# Fitting a nanobody to a bacterial HIT domain protein

The starting design is a nanobody modelled against a bacterial HIT domain-containing protein, where it covers part of a helix and the nearby strands and loops.

Target sequence: MESCTFCSIIAGGEPVTWVEREEHAVAFAPLPASALAPGHTLVVPVAHTADLLSADPTSLAACTALARRVGLALRGALGATGTVLLQASGTDAGQSVPHLHFHVVPCWPDDGTTHWPEPPSAHVHDGDPYADLRAMFD

Starting nanobody: QVQLQESGGGLVQAGGSLRLSCAASGNISGIGWMGWYRQAPGKEREFVAGIYGDVTAYADSVKGRFTISRDNAKNTVYLQMNSLKPEDTAVYYCAAEKLSRGGPYWGQGTQVTVSS

This is the structural model for those sequences.
């Protein structure tokens, strides 16, 4: 567990603004410089797991449930009219902390934010990507 | 209301070891986080180590020398302190917090003195 910032926060090694703590998942505010909106909340599993792809089912269930509760609270307390849930796995997707975390980002009309990557990927796949993908579920 | 009782402090030579214990009693339902702080004379209380579930964190000054562990059946947290230095001399306080809210709760502290 060396050099994991989120593990340190969870175990009390660094101060943070808590939103909620549960047995398997916690919610806290990002650093102000990293905040995407007022009320932007990080939801992370207590267990150290690197990303969505490596996570155990208990961590995933706990994080998803807590993220939903945070989204409801953002609507009720801050009047958010939309909610974006973001997660990135791997550095090529923009993950900077190798501990699974979900961003719960509140949205309001005309708030100046974008919700989707632009432009579309320039990556080219030879053949039918969905045939190749489907074969992995056989 | 949570009561925390520390034990295991004392006088030890530099390079020596001590094991601190902290037992929680009272309304202990929902304690999620437990940890240790210390306060040397004339200094502010500082974080030493914490544990939440199986996740641990340590102050940089004690990493590799101190180990926190927890026995949930006994509601007890331990601090194994190895390779002690004179700068580790302080009153060590046990602390606990409940999951959603509640706390921090503090013990009364136990003195650790490391002689040169």
């Amino acid at each position: 567990m060396e050099s994991c910032t989120f593990c340190s926060i969870i175990a009390g090694g660094e101060p943070v603004t808590w939103v909620e703590r549960e047995e398997h998942a916690v919610a806290f505010a990002p650093l102000p410089a990293s905040a995407l909106a007022p009320g932007h909340t990080l939801v992370v599993p207590v267990a150290h797991t690197a990303d969505l792809l490596s996570a155990d089912p208990t961590s995933l269930a706990a994080c998803t449930a807590l993220a939903r509760r945070v989204g409801l609270a953002l609507r009720g307390a801050l009047g958010a009219t939309g909610t974006v849930l973001l997660q990135a796995s791997g550095t090529d997707a923009g993950q900077s902390v190798p501990h699974l975390h979900f961003h719960v980002v509140p949205c309001w009309p005309d708030d100046g934010t974008t919700h989707w990557p632009e432009p579309p990927s320039a990556h080219v796949h030879d053949g039918d990507p969905y045939a190749d993908l489907r074969a992995m579920f056989d | 209301q949570v009561q925390l009782q520390e034990s295991g402090g004392g006088l030890v030579q530099a390079g020596g070891s001590l094991r601190l214990s902290c037992a929680a009693s009272g309304n202990i339902s929902g304690i999620g986080w437990m940890g240790w702080y210390r306060q040397a004379p004339g200094k502010e209380r500082e974080f030493v180590a914490g544990i939440y579930g199986d996740v641990t964190a340590y102050a940089d000054s004690v990493k590799g020398r101190f180990t926190i562990s927890r026995d949930n059946a006994k509601n007890t947290v331990y601090l194994q302190m190895n390779s002690l230095k004179p700068e580790d001399t302080a009153v060590y306080y046990c602390a606990a917090e409940k999951l959603s809210r509640g706390g921090p709760y503090w013990g009364q502290g136990t003195q650790v003195t490391v002689s040169s």

Each chain is numbered sequentially, without an antibody numbering scheme. Around the target helix, Trp33 of the binder's CDR1 loop rests on Ala11, framework residue Phe47 covers target Gly12 and Gly13, and Ala57 of CDR2 meets target Ser8 and Ala11. Also in CDR2, Tyr52 and Val55 span the space between the helix and target Val46. In CDR3, Glu97 forms a salt bridge with target Arg21, and Leu99 leans on target Glu22.

All structures here are predictions, and each effect on binding is judged from the computed interface, not measured.

## The central aromatics and position 99

Q: Binder Trp33 lies on target Ala11 and hydrogen-bonds to its backbone. Binder Tyr52 touches target Ile10, Arg21 and Val46 and hydrogen-bonds to the Glu22 backbone. What do Trp33→Ile and Tyr52→Trp do together?

A: The mutant ranks far lower, so the starting design remains the template, the best design so far. No reliable binding arrangement emerges. Isoleucine cannot donate a side-chain hydrogen bond, and tryptophan is bulkier than tyrosine and lacks its hydroxyl, so either substitution could be responsible.

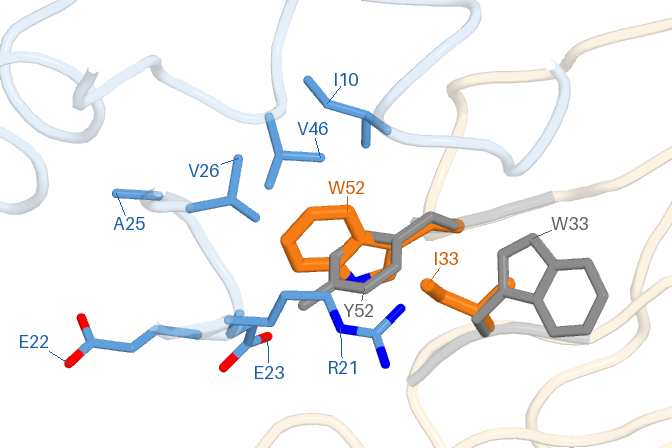
Trp33→Ile and Tyr52→Trp are laid onto the earlier pose near target Ile10, Arg21, Glu22 and Val46, with old side chains gray, new ones orange and target residues blue. Only one of the repeated predictions is pictured each time, with dashes for its possible hydrogen bonds; the text goes by what most predictions agree on, which may be fewer bonds.

Q: Binder Leu99 contacts target Glu22. How does Leu99→Phe fare?

A: It is expected to enhance affinity greatly, and it enters the template. Phe99 touches both Glu22 and Glu23 of the target. Its broad ring probably covers more of this loop, whose glutamates offer nonpolar carbon atoms as well as charged tips.

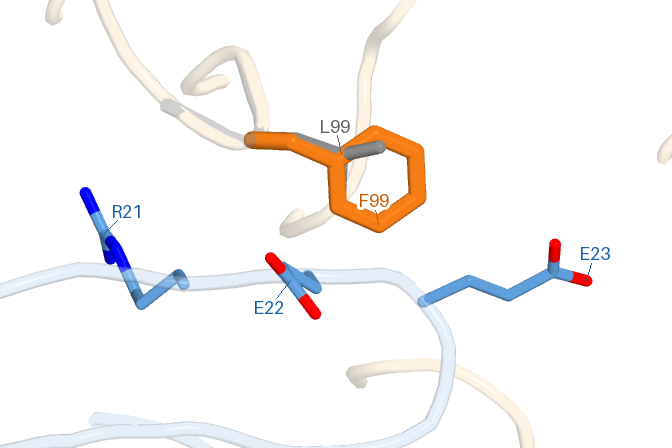
Leu99→Phe is shown beside target Arg21, Glu22 and Glu23.

Q: With binder Trp33 on target Ala11 and binder Phe99 on target Glu22 and Glu23, what follows from Trp33→Val plus Phe99→Trp?

A: This mutant is expected to be a weaker binder and is set aside. Val33 still touches Ala11, but without the hydrogen bond. Trp99 lies against target Arg21 and Glu23, and the backbones of binder Lys98 and Trp99 gain hydrogen bonds to Arg21. Meanwhile, binder Tyr52 loses contact with Arg21, and Ala57 with Ala11. The losses apparently outweigh the gains, though neither substitution is isolated.

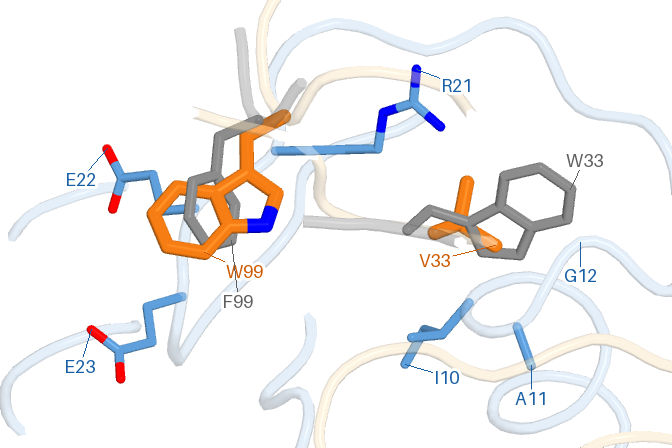
Trp33→Val and Phe99→Trp appear with target Ala11, Arg21, Glu22 and Glu23.

## CDR2 and the target helix

Q: Binder Gly50 only grazes target Ala11. What is the effect of Gly50→Pro?

A: A large reduction in affinity is expected, and Gly50 stays. The mutant cannot be placed on the target with confidence. Proline adds bulk and restricts the backbone, which may disturb the base of CDR2.

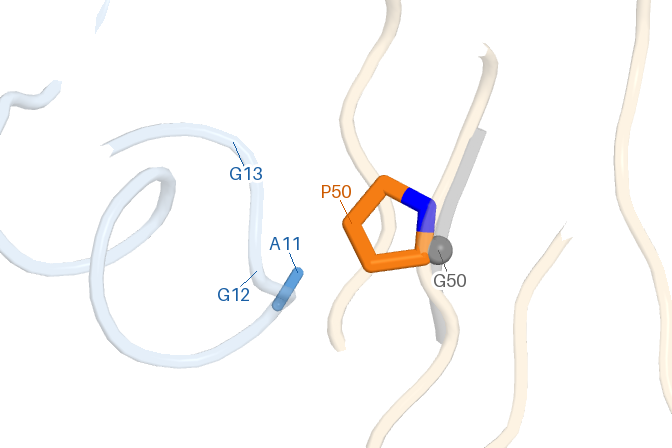
Gly50→Pro is overlaid on the earlier pose near target Ala11, Gly12 and Gly13.

Q: Like Gly50, binder Ile51 makes only marginal contact with target Ala11. How does Gly50→Phe with Ile51→Asn compare?

A: It ranks far below the template and is dropped, again without a dependable pose. Limited room at position 50 would fit both the proline and phenylalanine results, but Asn51 may contribute here.

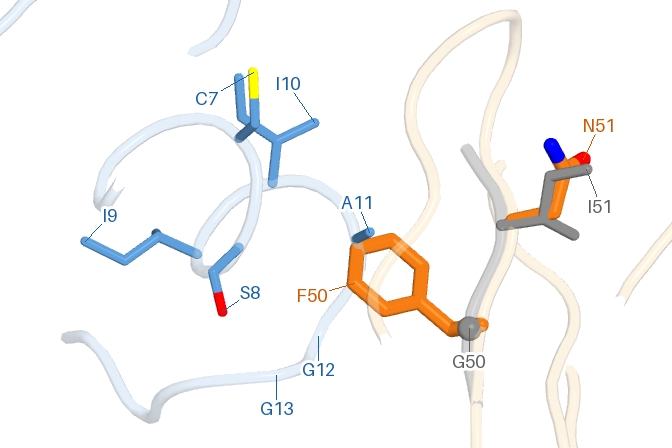
Gly50→Phe and Ile51→Asn are superimposed on the earlier pose beside target Cys7 through Gly13.

Q: What happens when Ile51→Glu alone replaces that isoleucine at the fringe of target Ala11?

A: The substitution is expected to reduce affinity, so Ile51 remains. Glu51 hardly reaches Ala11 either, and binder Ser100 gains a backbone-to-backbone hydrogen bond with target Arg21. These contacts do not explain the decline. Perhaps the charge disturbs the nanobody's own packing.

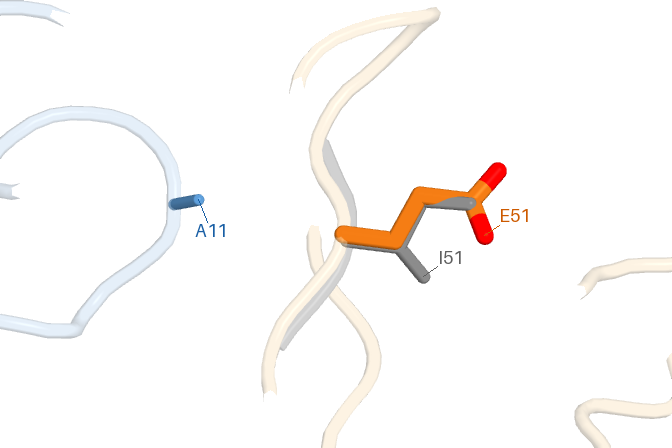
Ile51→Glu is shown with target Ala11.

Q: In the current template, binder Ala57 sits against target Ala11. What does Ala57→Thr do?

A: The mutant is expected to be a much weaker binder and is not kept. Thr57 touches target Ser8 as well as Ala11, so added contact is no guarantee of improvement. A larger, polar side chain may fit poorly so near the helix.

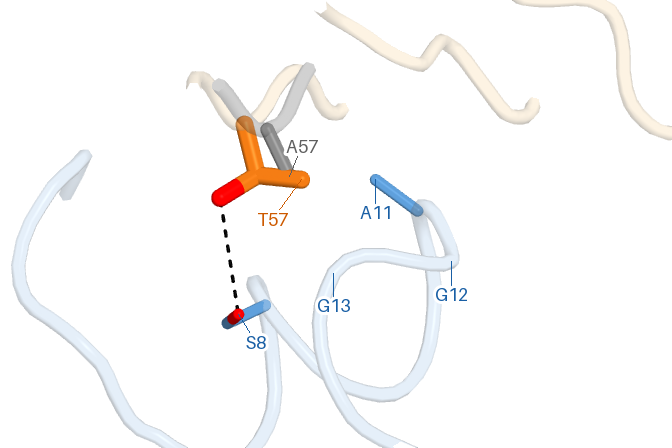
Ala57→Thr appears beside target Ser8, Ala11, Gly12 and Gly13.

## The flanks of the interface

Q: Binder Arg101, in CDR3, has no consistent contact with the target. How does Arg101→His rank?

A: It ranks higher and becomes the template. His101 hydrogen-bonds to the backbone of target Val19, and binder Ser100 gains a backbone-to-backbone hydrogen bond with target Arg21. The shorter side chain may let CDR3 settle along the target strand. The Ser100 bond also appears with Ile51→Glu, so it does not ensure a gain.

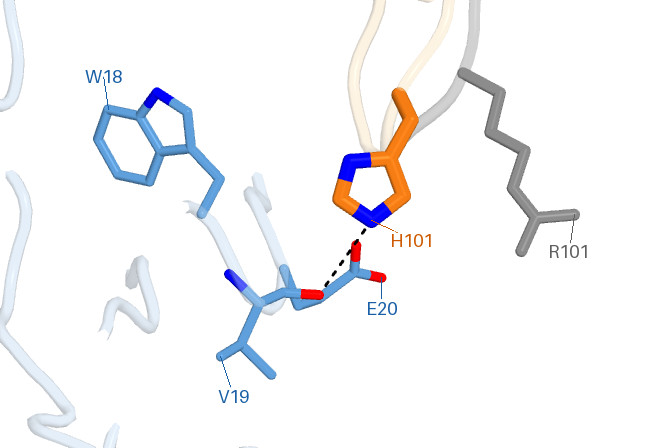
Arg101→His is shown with target Trp18, Val19 and Glu20.

Q: On the helix flank, binder Ala57 still rests on target Ala11. What comes of Ala57→Ser?

A: It is expected to reduce affinity sharply, and alanine is retained. Ser57 keeps the Ala11 contact and adds a hydrogen bond to target Ser8. Serine and threonine both bring a hydroxyl, and removing water from that group may cost more than the new contacts repay.

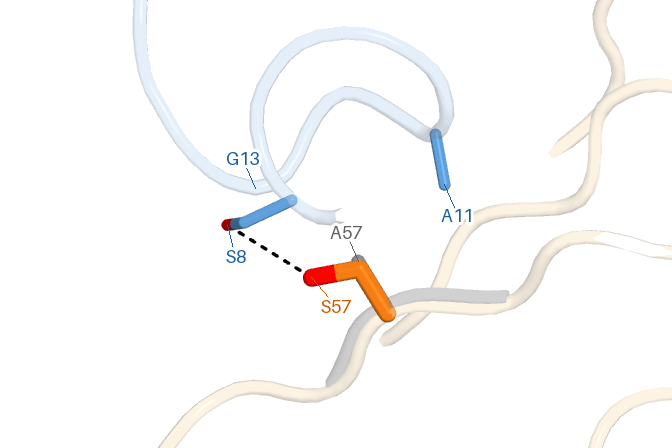
Ala57→Ser appears near target Ser8, Ala11 and Gly13.

## CDR3 and the target strand

Q: Binder Ser100 hydrogen-bonds to target Glu20 and pairs its backbone with that of Arg21, while binder Gly103 has no lasting target contact. What do Ser100→Gly and Gly103→Asn do together?

A: The mutant is expected to be a stronger binder, and both substitutions join the template. Gly100 keeps the backbone pairing and makes a further hydrogen bond from its backbone to Arg21. The Glu20 bond disappears, as does the bond from binder His101 to target Val19. Glycine's flexibility may improve the fit around Arg21. Asn103 finds no steady partner on the target but could shape the loop, so the credit cannot be assigned.

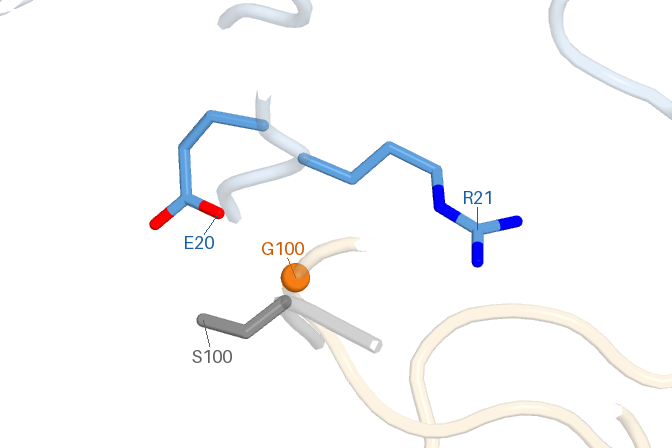
Ser100→Gly is shown beside target Glu20 and Arg21.

Q: Binder Gly102 just brushes target Arg21. How does Gly102→Tyr fare?

A: It ranks lower, leaving the template unchanged. Tyr102 only skims target Trp18 and Arg21, while binder His101 loses the contact it has with Trp18 in the template. The new ring seems to unsettle its neighbor while contributing little.

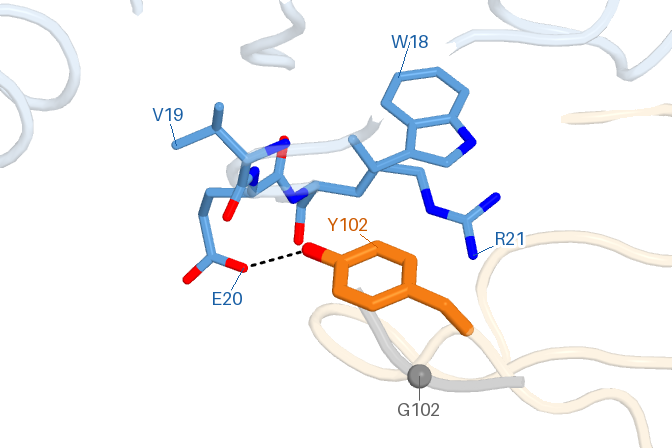
Gly102→Tyr appears with target Trp18 through Arg21.

Q: Binder Glu97 lies against target Arg21 and forms a salt bridge with it, whereas binder Lys98 scarcely meets that arginine. What is the result of Glu97→Tyr with Lys98→Asp?

A: A much weaker binder is expected, and neither substitution is kept. Tyr97 still touches Arg21 but cannot form the salt bridge, Asp98 remains peripheral, and binder His101 loses contact with target Trp18. The missing charge pair is a likely cause, though the charge reversal at 98 may also matter.

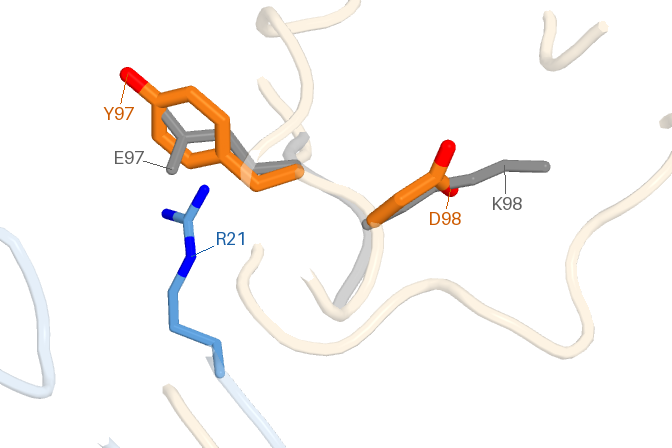
Glu97→Tyr and Lys98→Asp are shown with target Arg21.

## Across the binding face

Q: Binder Trp33 now covers target Ala11 and Gly12 and bonds to the Ala11 backbone, while binder Gly100 hydrogen-bonds with target Arg21. How does Trp33→Tyr with Gly100→Asp compare?

A: The pair ranks far lower and is discarded. Tyr33 keeps the packing without the hydrogen bond. Asp100 still bonds to Arg21 through its own backbone, but the backbone-to-backbone pairing is gone. Binder Glu97 and Phe99 no longer pack against Arg21, and Tyr52 loses target Val26. This suggests a general loosening, which either substitution could start.

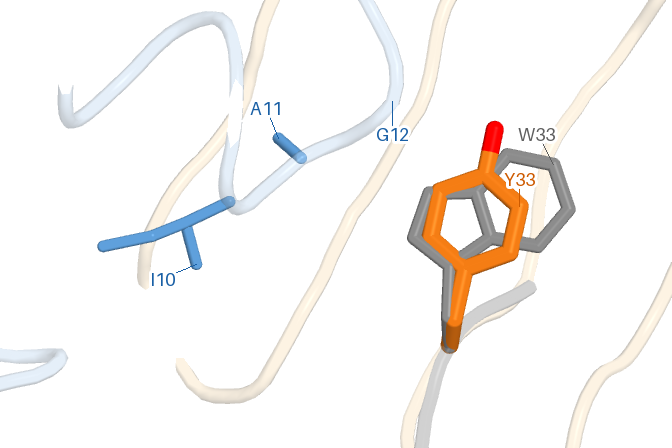
Trp33→Tyr appears beside target Ile10, Ala11 and Gly12.

Q: In this template, binder Phe99 spreads over target Arg21, Glu22 and Glu23. What does Phe99→Asn do?

A: It is expected to reduce affinity, so Phe99 stays. Asn99 touches only Arg21, and binder Gly100 loses its backbone pairing with that residue. Binder Lys98 gains a backbone hydrogen bond to Arg21, and Val55 reaches target Ile10, but these do not compensate. As with leucine, the smaller side chain probably covers too little of the target loop.

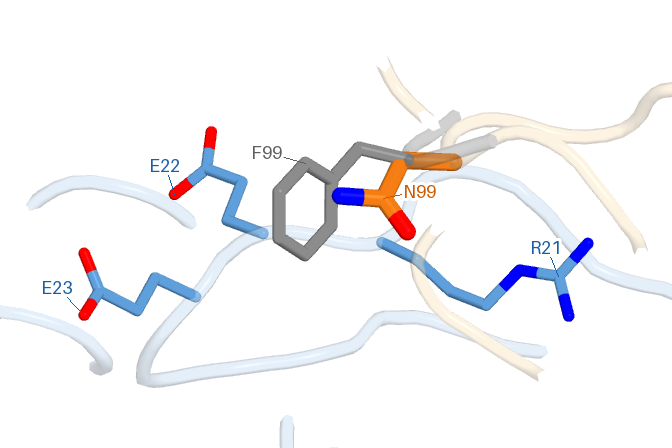
Phe99→Asn is shown with target Arg21, Glu22 and Glu23.

Q: Binder Val55 contacts target Cys7 and Val46. What is the effect of Val55→Trp?

A: The mutant ranks far lower, and valine is kept. No trustworthy pose is available to show new contacts, but the indole may be too large for a nonpolar spot that accommodates valine.

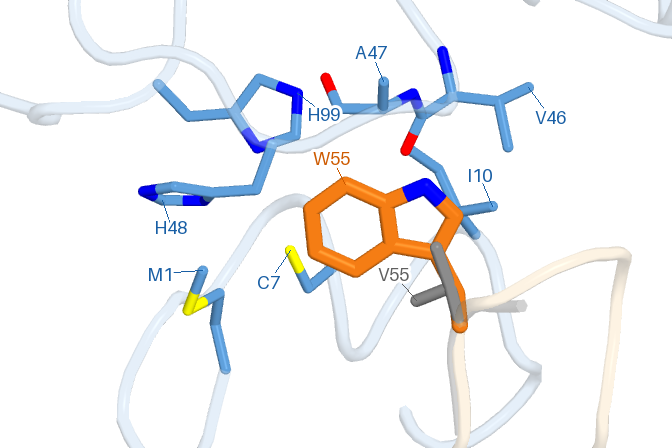
Val55→Trp is laid onto the earlier pose near target Cys7, Ile10, Val46 and His48.

## What the target wants from a binder

The best design overall carries Leu99→Phe, Ser100→Gly, Arg101→His and Gly103→Asn, all in CDR3. It is expected to be a much stronger binder than the starting design, and its interface is predicted with confidence.

Final nanobody: QVQLQESGGGLVQAGGSLRLSCAASGNISGIGWMGWYRQAPGKEREFVAGIYGDVTAYADSVKGRFTISRDNAKNTVYLQMNSLKPEDTAVYYCAAEKFGHGNPYWGQGTQVTVSS

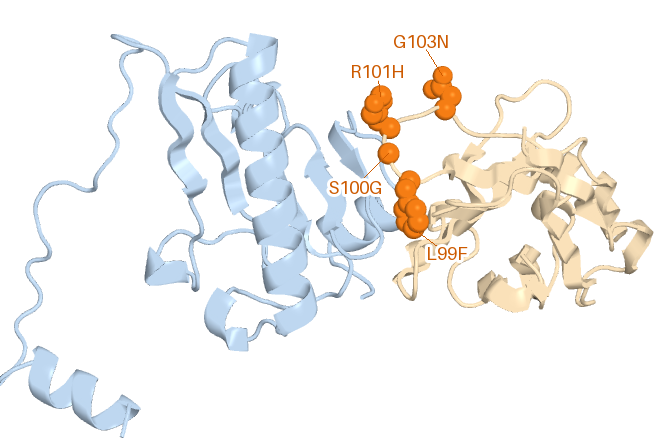
The final complex shows the target in pale blue and the binder in pale orange, with side chains that differ from the start as orange spheres.

Around the target helix, the predictions favor keeping the original binder residues. Trp33 supplies both a broad ring and a hydrogen bond to target Ala11, and Phe47 covers target Gly12 and Gly13. Tyr52 packs among target Ile10, Arg21, Val26 and Val46 while bonding to the Glu22 backbone. Compact, nonpolar side chains suit binder positions 55 and 57.

Along the strand, the predictions favor a CDR3 arranged around target Arg21, with an acidic residue at 97 for the salt bridge and a phenyl ring at 99 that extends over target Glu22 and Glu23. Glycine at 100, favored together with Asn103, provides backbone hydrogen bonds, and histidine at 101 rests on target Trp18.

The predictions argue against bulky rings at binder positions 55 and 102, a hydroxyl at 57, proline at 50 and glutamate at 51. They also disfavor replacing Trp33, Tyr52 or Glu97, although that evidence comes only from paired substitutions.